# Antibody swaps against a DUF4431 domain-containing protein

The antibody Fv covers a short helix on the target, a DUF4431 domain-containing protein from Paraburkholderia, along with the loop leading into that helix and the strands beside it. All structures and outcomes here are computed, and none is confirmed by experiment.

Target sequence: MKQTGLFLLLAASAVTAQAQSCPHGSPVRVTGDVPAAISYDMFTRLYPLKADVLARMAAAQQVTMIHDGTVLCTIDDDGVPSPDAVLVAGPQGRMNYWLSRAAVQPLRQ

Starting design: VH: EVQLVESGGGLVQPGGSLRLSCAASGFTLNTGVINWVRQAPGKGLEWVSWILLAFDYTEYADSVKGRFTISRDNAKNSLSLQMNSLRDEDTAVYYCARFILKGMPDEEDVWGQGTTVTVSS VL: DIQMTQSPSSVSASVGDRVTITCRASQGISDYLAWYQQKPGKAPKFLIYAASNLDSGVPSRFSGSGSGTDFTLTISSLQPEDFATYYCLQDYDLLVTFGGGTKVEIK

Predicted starting complex, target first:
């Protein structure tokens, strides 16, 4: 049984149930544990994923991990025309992150 | 001065379980990547798993996925490898190690001396 | 998984000989290849990262080359202390893979 600790943590730290109700973007669900970068430039340096690069970027606070099943809100961003990446509001709403688009599933029809 | 020390190896029956420990001294297990690597008698090196310490993010070789779990031990500054449903082919010397990799060339290569696991009827 | 095929599996050579060990990846891995040395009863010791960069303290008789799928470790003049088994390792993706090893025996 996979621990849903990240999802539980997000629920505990975000009584903002509206984090799953996106006032300005669309809700997406993360599939698998996925690295998330603080800028598009850092996102492009993550791939293909490597443990050492991920560890170095984590130590430099350039990347975080978002756990499987986390629901996040997308943010429209006209500065990056990439089908491979999506910008989201972080779990706590203070930081924005870039994720692989392949790692998220839209939560609407 | 930087050391990794494995412990917890022993003799176990097939289907049994064993818990290995990897204790660090001279540095804190809070950032970077720690690997488990094994070597069966007379055989080559086989990577088993790693943990990215910042996030407790783990990966496993297909041969052990679902049976082995890395976690932080409640004991300070150590990791454990929980090994369940052990098989004869899991017999090996088990090392914990910090590799020098392209993305982290300034890290020191650190290997323990290994702990022996024998799975035998 | 990326498979690493290492050859030869063993070689017997004399002190002073040039020894060449090869490693082939099942797909392109750019230069994400390391070489390790292991002596009997000891943990492995790091030699080369990123295909060609010698670790600090490694003798200059060791060299690495290659990119993509084909990689070579060369010992230009074999010394008695070079008796060991050598492994390549790829870290191109999230899963790490060792080659099968090459045992270098001193005649």
């Amino acid at each position: 049984m996979k621990q849903t600790g990240l999802f539980l943590l997000l629920a505990a730290s975000a009584v903002t149930a509206q984090a799953q109700s996106c006032p300005h973007g669309s809700p997406v669900r993360v599939t698998g544990d996925v690295p998330a970068a603080i800028s598009y430039d850092m996102f492009t340096r993550l791939y293909p994923l490597k443990a050492d690069v991920l560890a170095r970027m984590a130590a430099a606070q350039q990347v975080t991990m978002i756990h499987d099943g986390t629901v996040l809100c997308t943010i429209d961003d006209d500065g990056v025309p990439s089908p491979d990446a999506v910008l989201v509001a972080g779990p706590q709403g203070r930081m924005n992150y870039w994720l692989s688009r392949a790692a998220v599933q839209p939560l609407r029809q | 001065e930087v050391q990794l020390v494995e412990s917890g190896g022993g003799l176990v029956q097939p289907g049994g379980s064993l818990r290995l420990s990897c204790a660090a001294s001279g540095f804190t297990l809070n950032t970077g990547v720690i690997n488990w690597v094994r070597q069966a008698p007379g055989k080559g090196l086989e990577w088993v798993s790693w943990i990215l310490l910042a996030f407790d993010y783990t990966e496993y070789a297909d041969s052990v996925k679902g049976r082995f779990t890395i976690s932080r031990d409640n004991a300070k500054n150590s990791l454990s490898l929980q090994m369940n449903s052990l098989r004869d082919e899991d017999t090996a010397v088990y090392y914990c190690a910090r590799f020098i990799l392209k993305g982290m060339p300034d890290e020191e290569d650190v290997w323990g001396q290994g702990t022996t696991v024998t799975v035998s009827s | 998984d990326i498979q690493m095929t290492q050859s030869p599996s063993s070689v017997s050579a004399s002190v002073g000989d040039r020894v060449t060990i090869t490693c082939r990846a099942s797909q392109g891995i750019s230069d994400y290849l390391a070489w390790y040395q292991q002596k009997p009863g000891k943990a492995p010791k790091f030699l080369i990262y990123a295909a060609s960069n010698l670790d600090s303290g490694v003798p200059s008789r060791f060299s690495g080359s290659g990119s993509g799928t084909d990689f070579t470790l060369t010992i230009s003049s074999l010394q008695p202390e070079d008796f060991a088994t050598y492994y390549c390792l790829q870290d191109y993706d999230l899963l790490v893979t060792f080659g099968g090893g090459t045992k270098v025996e001193i005649k």

Binder residues carry the prefix H: for the heavy chain or L: for the light chain, and residues without a prefix belong to the target. Numbering is sequential along each chain and follows no antibody scheme.

At the start, CDR-H2 lies across helix residues A51, L54, A55 and A58 and reaches the strand from V63 to M65. CDR-H3 meets the charged helix residues D52 and R56, while the light chain covers L49 and K50 in the loop. Each candidate is built on the best design so far, called the reference, and compared with it.

## Candidate 1: H:F55->I

The CDR-H2 swap H:F55->I is predicted to be damaging. In the reference, the phenylalanine bridges helix and strand, resting against A58, V63, T64 and M65. Isoleucine is also hydrophobic but may cover less of that patch in this setting. The candidate has no reliable pose to check this against, and it is dropped.

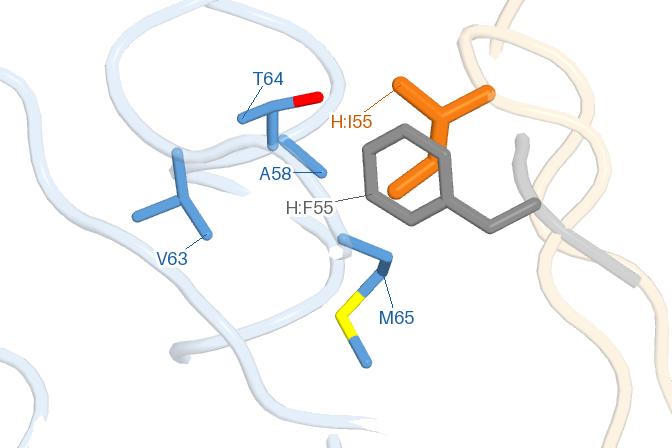
H:F55->I beside A58, V63, T64 and M65, with the old side chain in gray, the new one in orange and target residues in blue. Here and below, any dashes link polar atoms that lie close in one sampled model; the discussion ignores those that don't recur across predictions.

## Candidate 2: H:P105->L + L:L94->F

The calculation strongly disfavors H:P105->L + L:L94->F. H:P105 in CDR-H3 only grazes R56, while L:L94 in CDR-L3 sits against L49 and K50. Losing proline could loosen the heavy-chain loop, and a phenyl ring could crowd the target's loop. The new complex is too uncertain to show either effect, and the reference stays.

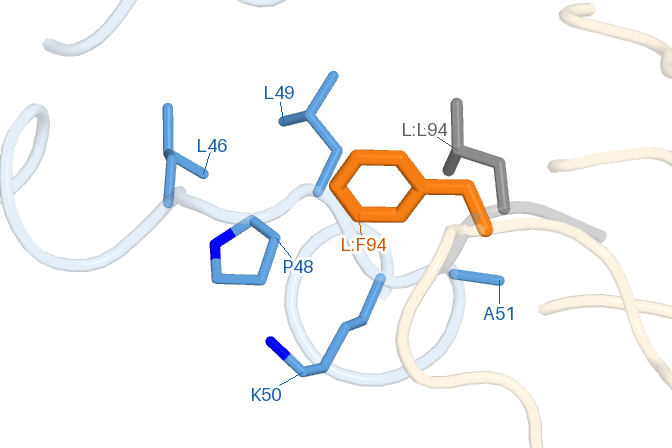
L:L94->F laid onto the reference pose, near target L46, P48, L49, K50 and A51.

## Candidate 3: H:M104->N

H:M104->N, in CDR-H3, is disfavored by the calculation. The methionine lies against R56, whose long side chain offers nonpolar surface as well as charge. A short, polar asparagine is probably a poorer partner for that surface, though its placement is unresolved. Methionine is retained.

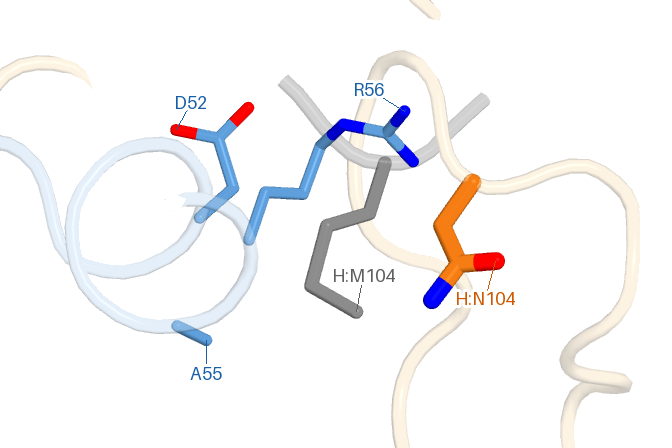
H:M104->N with target D52, A55 and R56.

## Candidate 4: H:L52->S + H:L101->R + H:M104->W

Together, H:L52->S + H:L101->R + H:M104->W are predicted to be severely damaging. All the original residues meet the helix: H:L52 from CDR-H2 at L54 and A55, and H:L101 and H:M104 from CDR-H3 at D52 and R56, respectively.

Serine gives up hydrophobic surface, while arginine and tryptophan need more room. Arginine could in principle pair with D52, but no dependable pose supports that idea. The loss cannot be assigned to one swap, and none is kept.

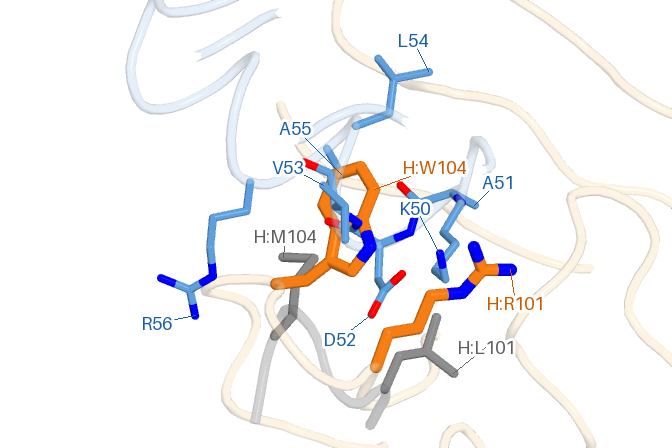
H:M104->W + H:L101->R laid onto the reference pose, along target residues K50 to R56.

## Candidate 5: H:L52->Y + H:L101->I + L:Y92->W

H:L52->Y + H:L101->I + L:Y92->W is strongly disfavored, leaving the reference unchanged. The two leucines originally rest on the helix, and L:Y92 in CDR-L3 skims P48, L49 and K50. Tyrosine may be too bulky against L54 and A55, isoleucine branches differently beside D52, and tryptophan enlarges a ring that is hardly engaged. These remain possibilities, since the candidate cannot be placed with confidence.

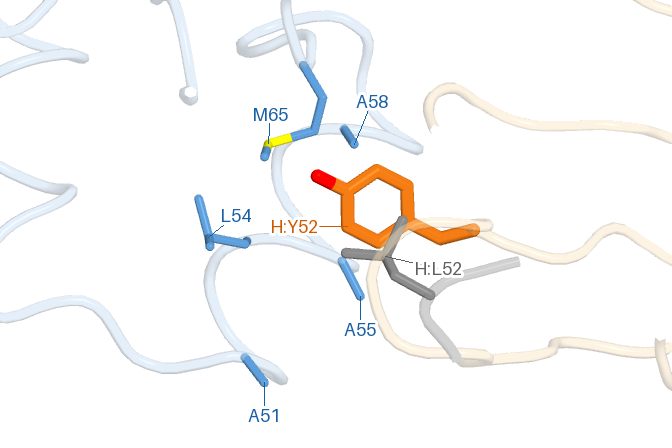
H:L52->Y among target A51, L54, A55, A58 and M65.

## Candidate 6: H:F55->M + H:L101->N + H:P105->T

The prediction for H:F55->M + H:L101->N + H:P105->T is that it is highly damaging. A flexible chain replaces the ring over A58 and the strand, an amide replaces the leucine against D52, and CDR-H3 loses its proline near R56. Less packing and a more mobile loop are plausible causes, but the new contacts are unknown. The set is discarded.

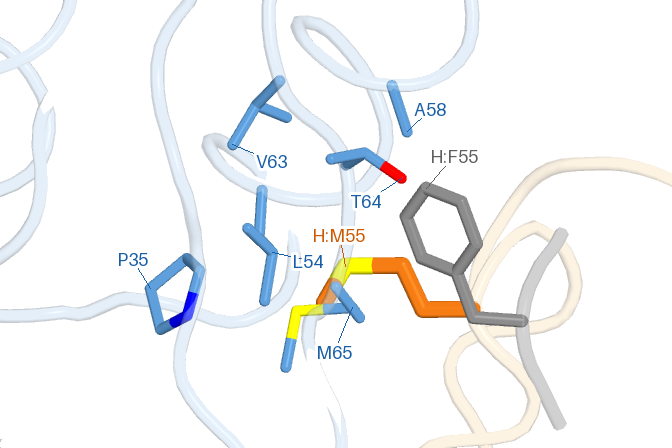
H:F55->M laid onto the reference pose, with target P35, L54, A58, V63, T64 and M65.

## Candidate 7: H:F55->I + H:Y57->F + L:Y92->N

The combination H:F55->I + H:Y57->F + L:Y92->N is predicted to be advantageous and becomes the reference. H:I55 keeps the phenylalanine's partners, A58, V63, T64 and M65. Nearby in CDR-H2, H:F57 stays on L54 and M65 and exchanges D33 for the nonpolar P35.

Where L:Y92 merely brushed the target's loop, L:N92 hydrogen-bonds to K50, including a bond involving backbone. Elsewhere, H:A54 settles against A58, and L:Y32 gains a hydrogen bond to D52.

Since H:F55->I is disfavored alone, its effect evidently depends on its companions or is outweighed by them. The compact amide at K50 is an appealing explanation, but this candidate does not isolate it.

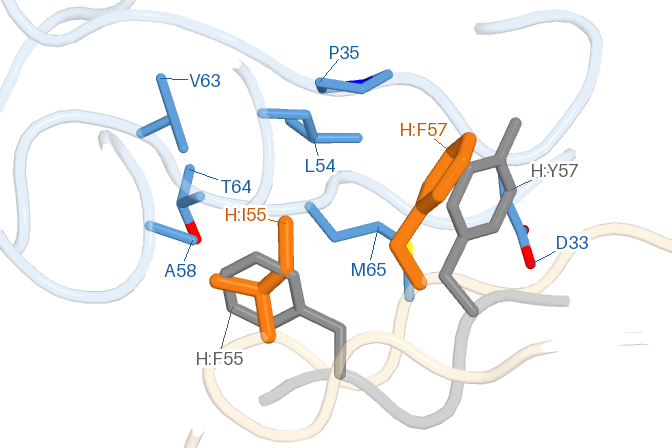
H:F55->I + H:Y57->F with target D33, P35, L54, A58 and V63 to M65.

## Candidate 8: L:Y32->F

The calculation disfavors L:Y32->F in CDR-L1. Tyrosine lies against K50 and D52 and hydrogen-bonds to D52, whereas phenylalanine makes only glancing contact with them. D52 also loses its packing with H:L101 and its hydrogen bond to the H:G103 backbone. The hydroxyl appears to help organize this polar corner, and tyrosine stays.

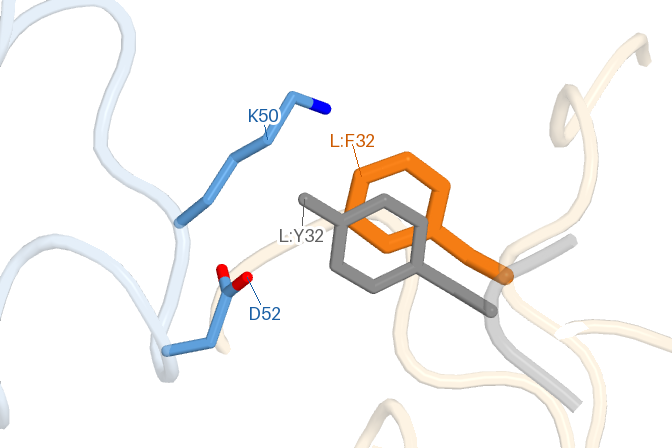
L:Y32->F beside target K50 and D52.

## Candidate 9: H:V33->I + H:F57->Y

H:V33->I + H:F57->Y is favored by the calculation, and both swaps carry forward. In CDR-H1, valine scarcely reaches A55, while the longer isoleucine presses against both A51 and A55. Small alanines leave room on a helix face that an extra carbon can fill. The restored H:Y57 keeps the phenylalanine's contacts with P35, L54 and M65, so the contacts point toward H:I33, although the swaps arrive together.

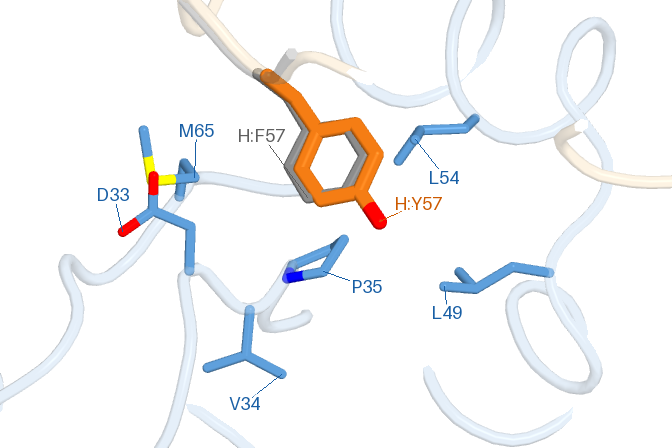
H:F57->Y near target D33, V34, P35, L49, L54 and M65.

## Candidate 10: H:I33->P + H:M104->N + L:D93->Y

Combining H:I33->P + H:M104->N + L:D93->Y is predicted to be very damaging. In the reference, H:I33 covers A51 and A55, H:M104 now rests on A55, and L:D93 in CDR-L3 shares a backbone-to-backbone hydrogen bond with A51.

Proline may distort CDR-H1, the asparagine swap is already disfavored alone, and tyrosine adds bulk near the target's loop. No trustworthy pose emerges to distinguish these effects, and the reference holds.

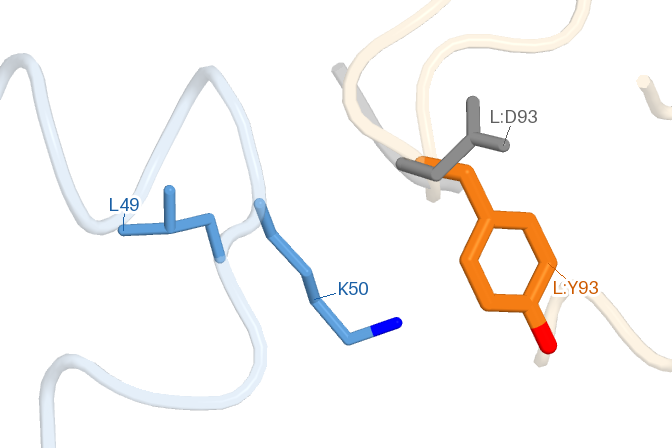
L:D93->Y laid onto the reference pose, next to target L49 and K50.

## Candidate 11: L:V96->F

The CDR-L3 swap L:V96->F is predicted to be advantageous and enters the reference. Valine has no consistent contact with the target, but phenylalanine reaches A51, joining H:I33 and H:W50 around it. The backbone hydrogen bond between L:D93 and A51 is lost. Enclosing the alanine in nonpolar side chains seems to be worth more than that bond.

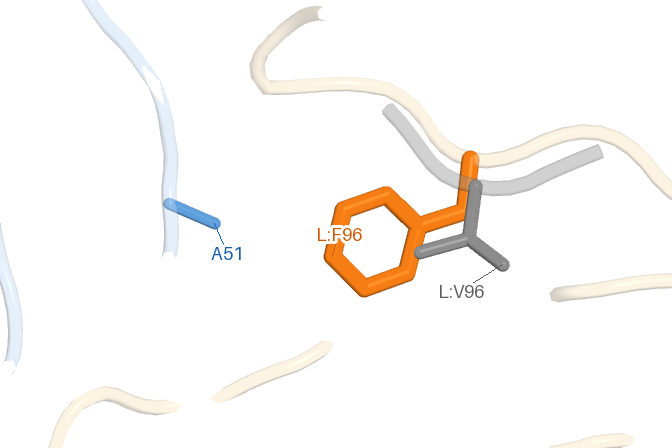
L:V96->F beside target A51.

## Candidate 12: H:F99->L + H:M104->F + L:D93->T

H:F99->L + H:M104->F + L:D93->T is predicted to be tolerated, with no clear change, and is not adopted. Neither H:F99 nor its replacement in CDR-H3 engages the target steadily. H:F104 keeps the methionine's contact with A55 and adds R56. L:T93 grazes L49, where aspartate grazed both L49 and A51, and L:Y32 regains a hydrogen bond to D52 that the current reference lacks. The added contacts bring no net benefit, but a phenyl ring appears able to stand in for H:M104.

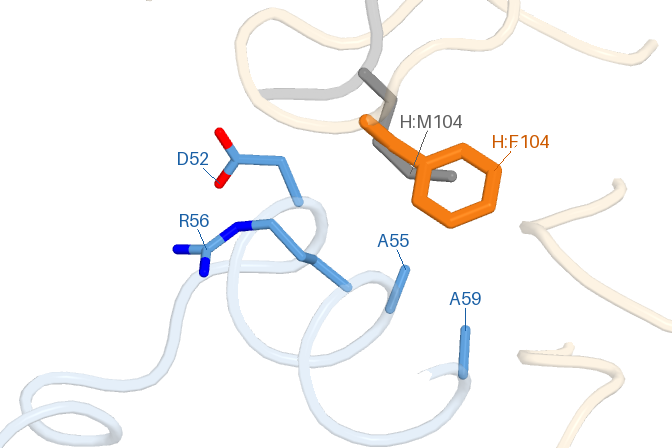
H:M104->F with target D52, A55, R56 and A59.

## Candidate 13: H:Y57->F

On its own, H:Y57->F is neutral in the calculation, so tyrosine remains. Both rings cover P35, L54 and M65. Phenylalanine also meets D33, and L:L94 picks up A51. The hydroxyl seems dispensable here, which supports the inference that H:I33 accounts for the gain in candidate 9.

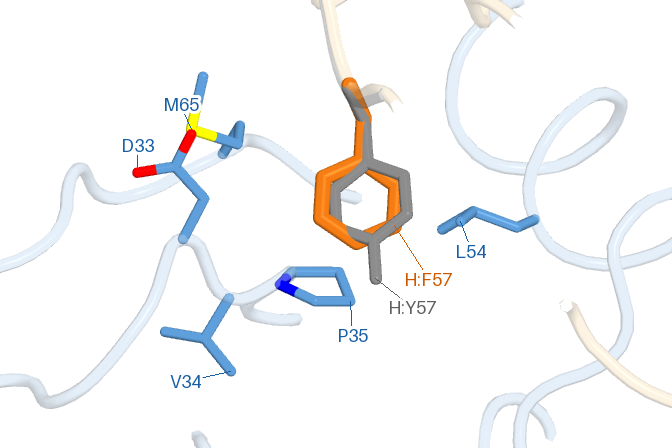
H:Y57->F near target D33, V34, P35, L54 and M65.

## Candidate 14: H:Y57->W

The calculation neither favors nor disfavors H:Y57->W. Tryptophan retains P35 and M65 but trades L54 for V34. Meanwhile, H:T31 gains contact with A59, and H:L52 loses A58. This edge of the site apparently accommodates a larger ring by redistributing its packing, and the reference is unchanged.

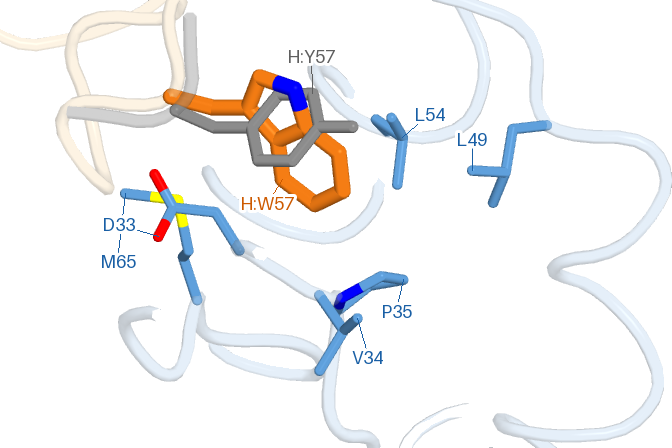
H:Y57->W among target D33, V34, P35, L49, L54 and M65.

## Candidate 15: H:G103->F + L:Y32->F

The pair H:G103->F + L:Y32->F is predicted to be severely damaging and is set aside. In CDR-H3, the H:G103 backbone hydrogen-bonds to D52 and R56. Phenylalanine replaces those bonds with packing against D52, V53 and R56, while L:F32 rests on K50 as the tyrosine does.

Having no side chain probably lets glycine bring its backbone close to the charged pair, and a ring would cover those charges without satisfying them. L:Y32->F is disfavored alone in an earlier reference, however, so it may share the blame.

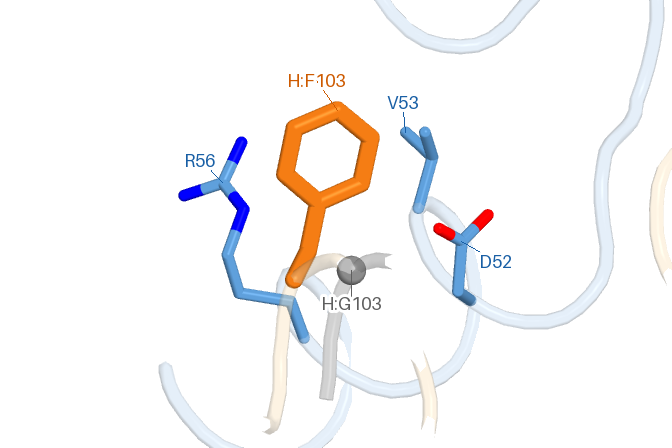
H:G103->F with target D52, V53 and R56.

## Candidate 16: L:Y32->H

L:Y32->H is predicted to be tolerated, leaving the reference as it is. Tyrosine's packing against K50 gives way to a faint contact between histidine and D52. The contacts do not explain why this costs nothing. A polar ring may suit these charged neighbors better than phenylalanine does, though the two single swaps are made in different references.

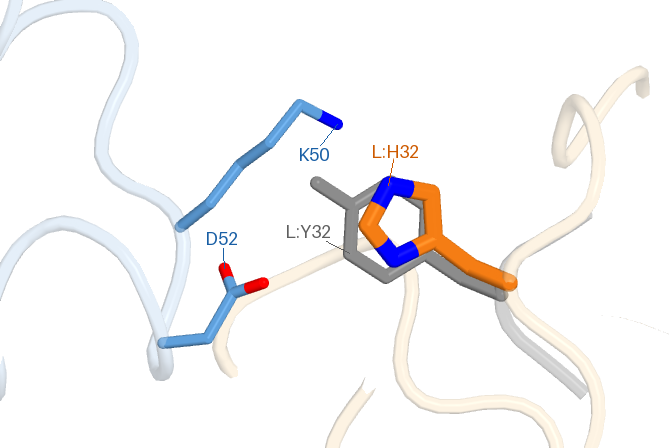
L:Y32->H beside target K50 and D52.

## Candidate 17: H:I55->V

H:I55->V makes essentially no difference to the calculation and is not carried forward. Valine holds A58 and M65 but lets go of T64. Contacts form between H:T31 and A59 and between L:L94 and A51, while H:L52 loses A58 and H:Y57 loses P35. These gains and losses may offset each other, allowing a smaller branched residue in this setting.

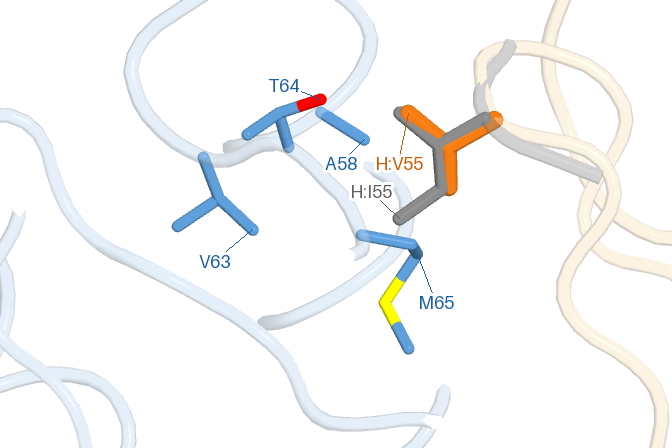
H:I55->V near target A58, V63, T64 and M65.

## The design with H:V33->I + H:F55->I + L:Y92->N + L:V96->F

Candidate 11 is the best of the series. The calculation strongly favors it over the start, and its interface is predicted with confidence. It carries H:F55->I and L:Y92->N from candidate 7, H:V33->I from candidate 9, and its own L:V96->F, with H:Y57 back at its starting identity.

Final design: VH: EVQLVESGGGLVQPGGSLRLSCAASGFTLNTGIINWVRQAPGKGLEWVSWILLAIDYTEYADSVKGRFTISRDNAKNSLSLQMNSLRDEDTAVYYCARFILKGMPDEEDVWGQGTTVTVSS VL: DIQMTQSPSSVSASVGDRVTITCRASQGISDYLAWYQQKPGKAPKFLIYAASNLDSGVPSRFSGSGSGTDFTLTISSLQPEDFATYYCLQDNDLLFTFGGGTKVEIK

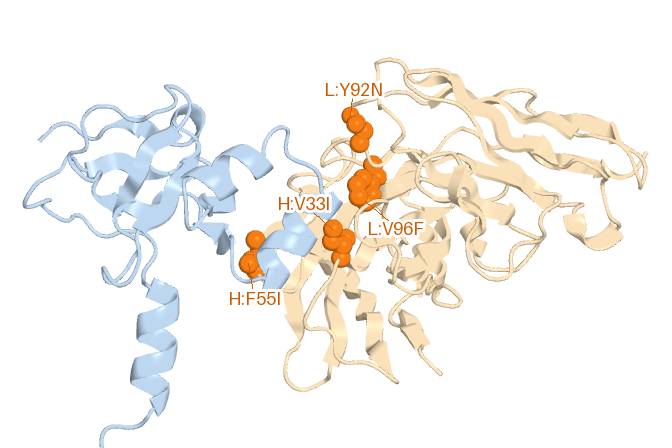
The whole final complex, with the target in pale blue, the binder in pale orange and the side chains that differ from the start as orange spheres.

## What the predictions favor on this target

The predictions favor close hydrophobic cover over the alanine-rich helix face. H:I33, H:W50 and L:F96 surround A51, while H:L52 spans L54, A55 and A58. H:M104 adds cover at A55, where a sizable nonpolar side chain appears to suit. Toward the strands, the place of H:Y57 accepts tyrosine, phenylalanine or tryptophan. H:I55 can shrink to valine in the final setting, although isoleucine alone fares worse than phenylalanine in the starting one.

Around the charged residues, the favored design supplies polar partners: the amide of L:N92 for K50, the backbone of H:G103 for D52 and R56, and a polar ring at L:Y32. H:L101 and L:L94 provide the neighboring packing.

The predictions argue most directly against asparagine in place of H:M104 and phenylalanine in place of L:Y32. Bulk at H:G103, proline at H:I33, and replacements of H:L52, H:L101, H:P105 or L:L94 also call for caution, although they appear only in strongly disfavored combinations and their individual costs are unknown.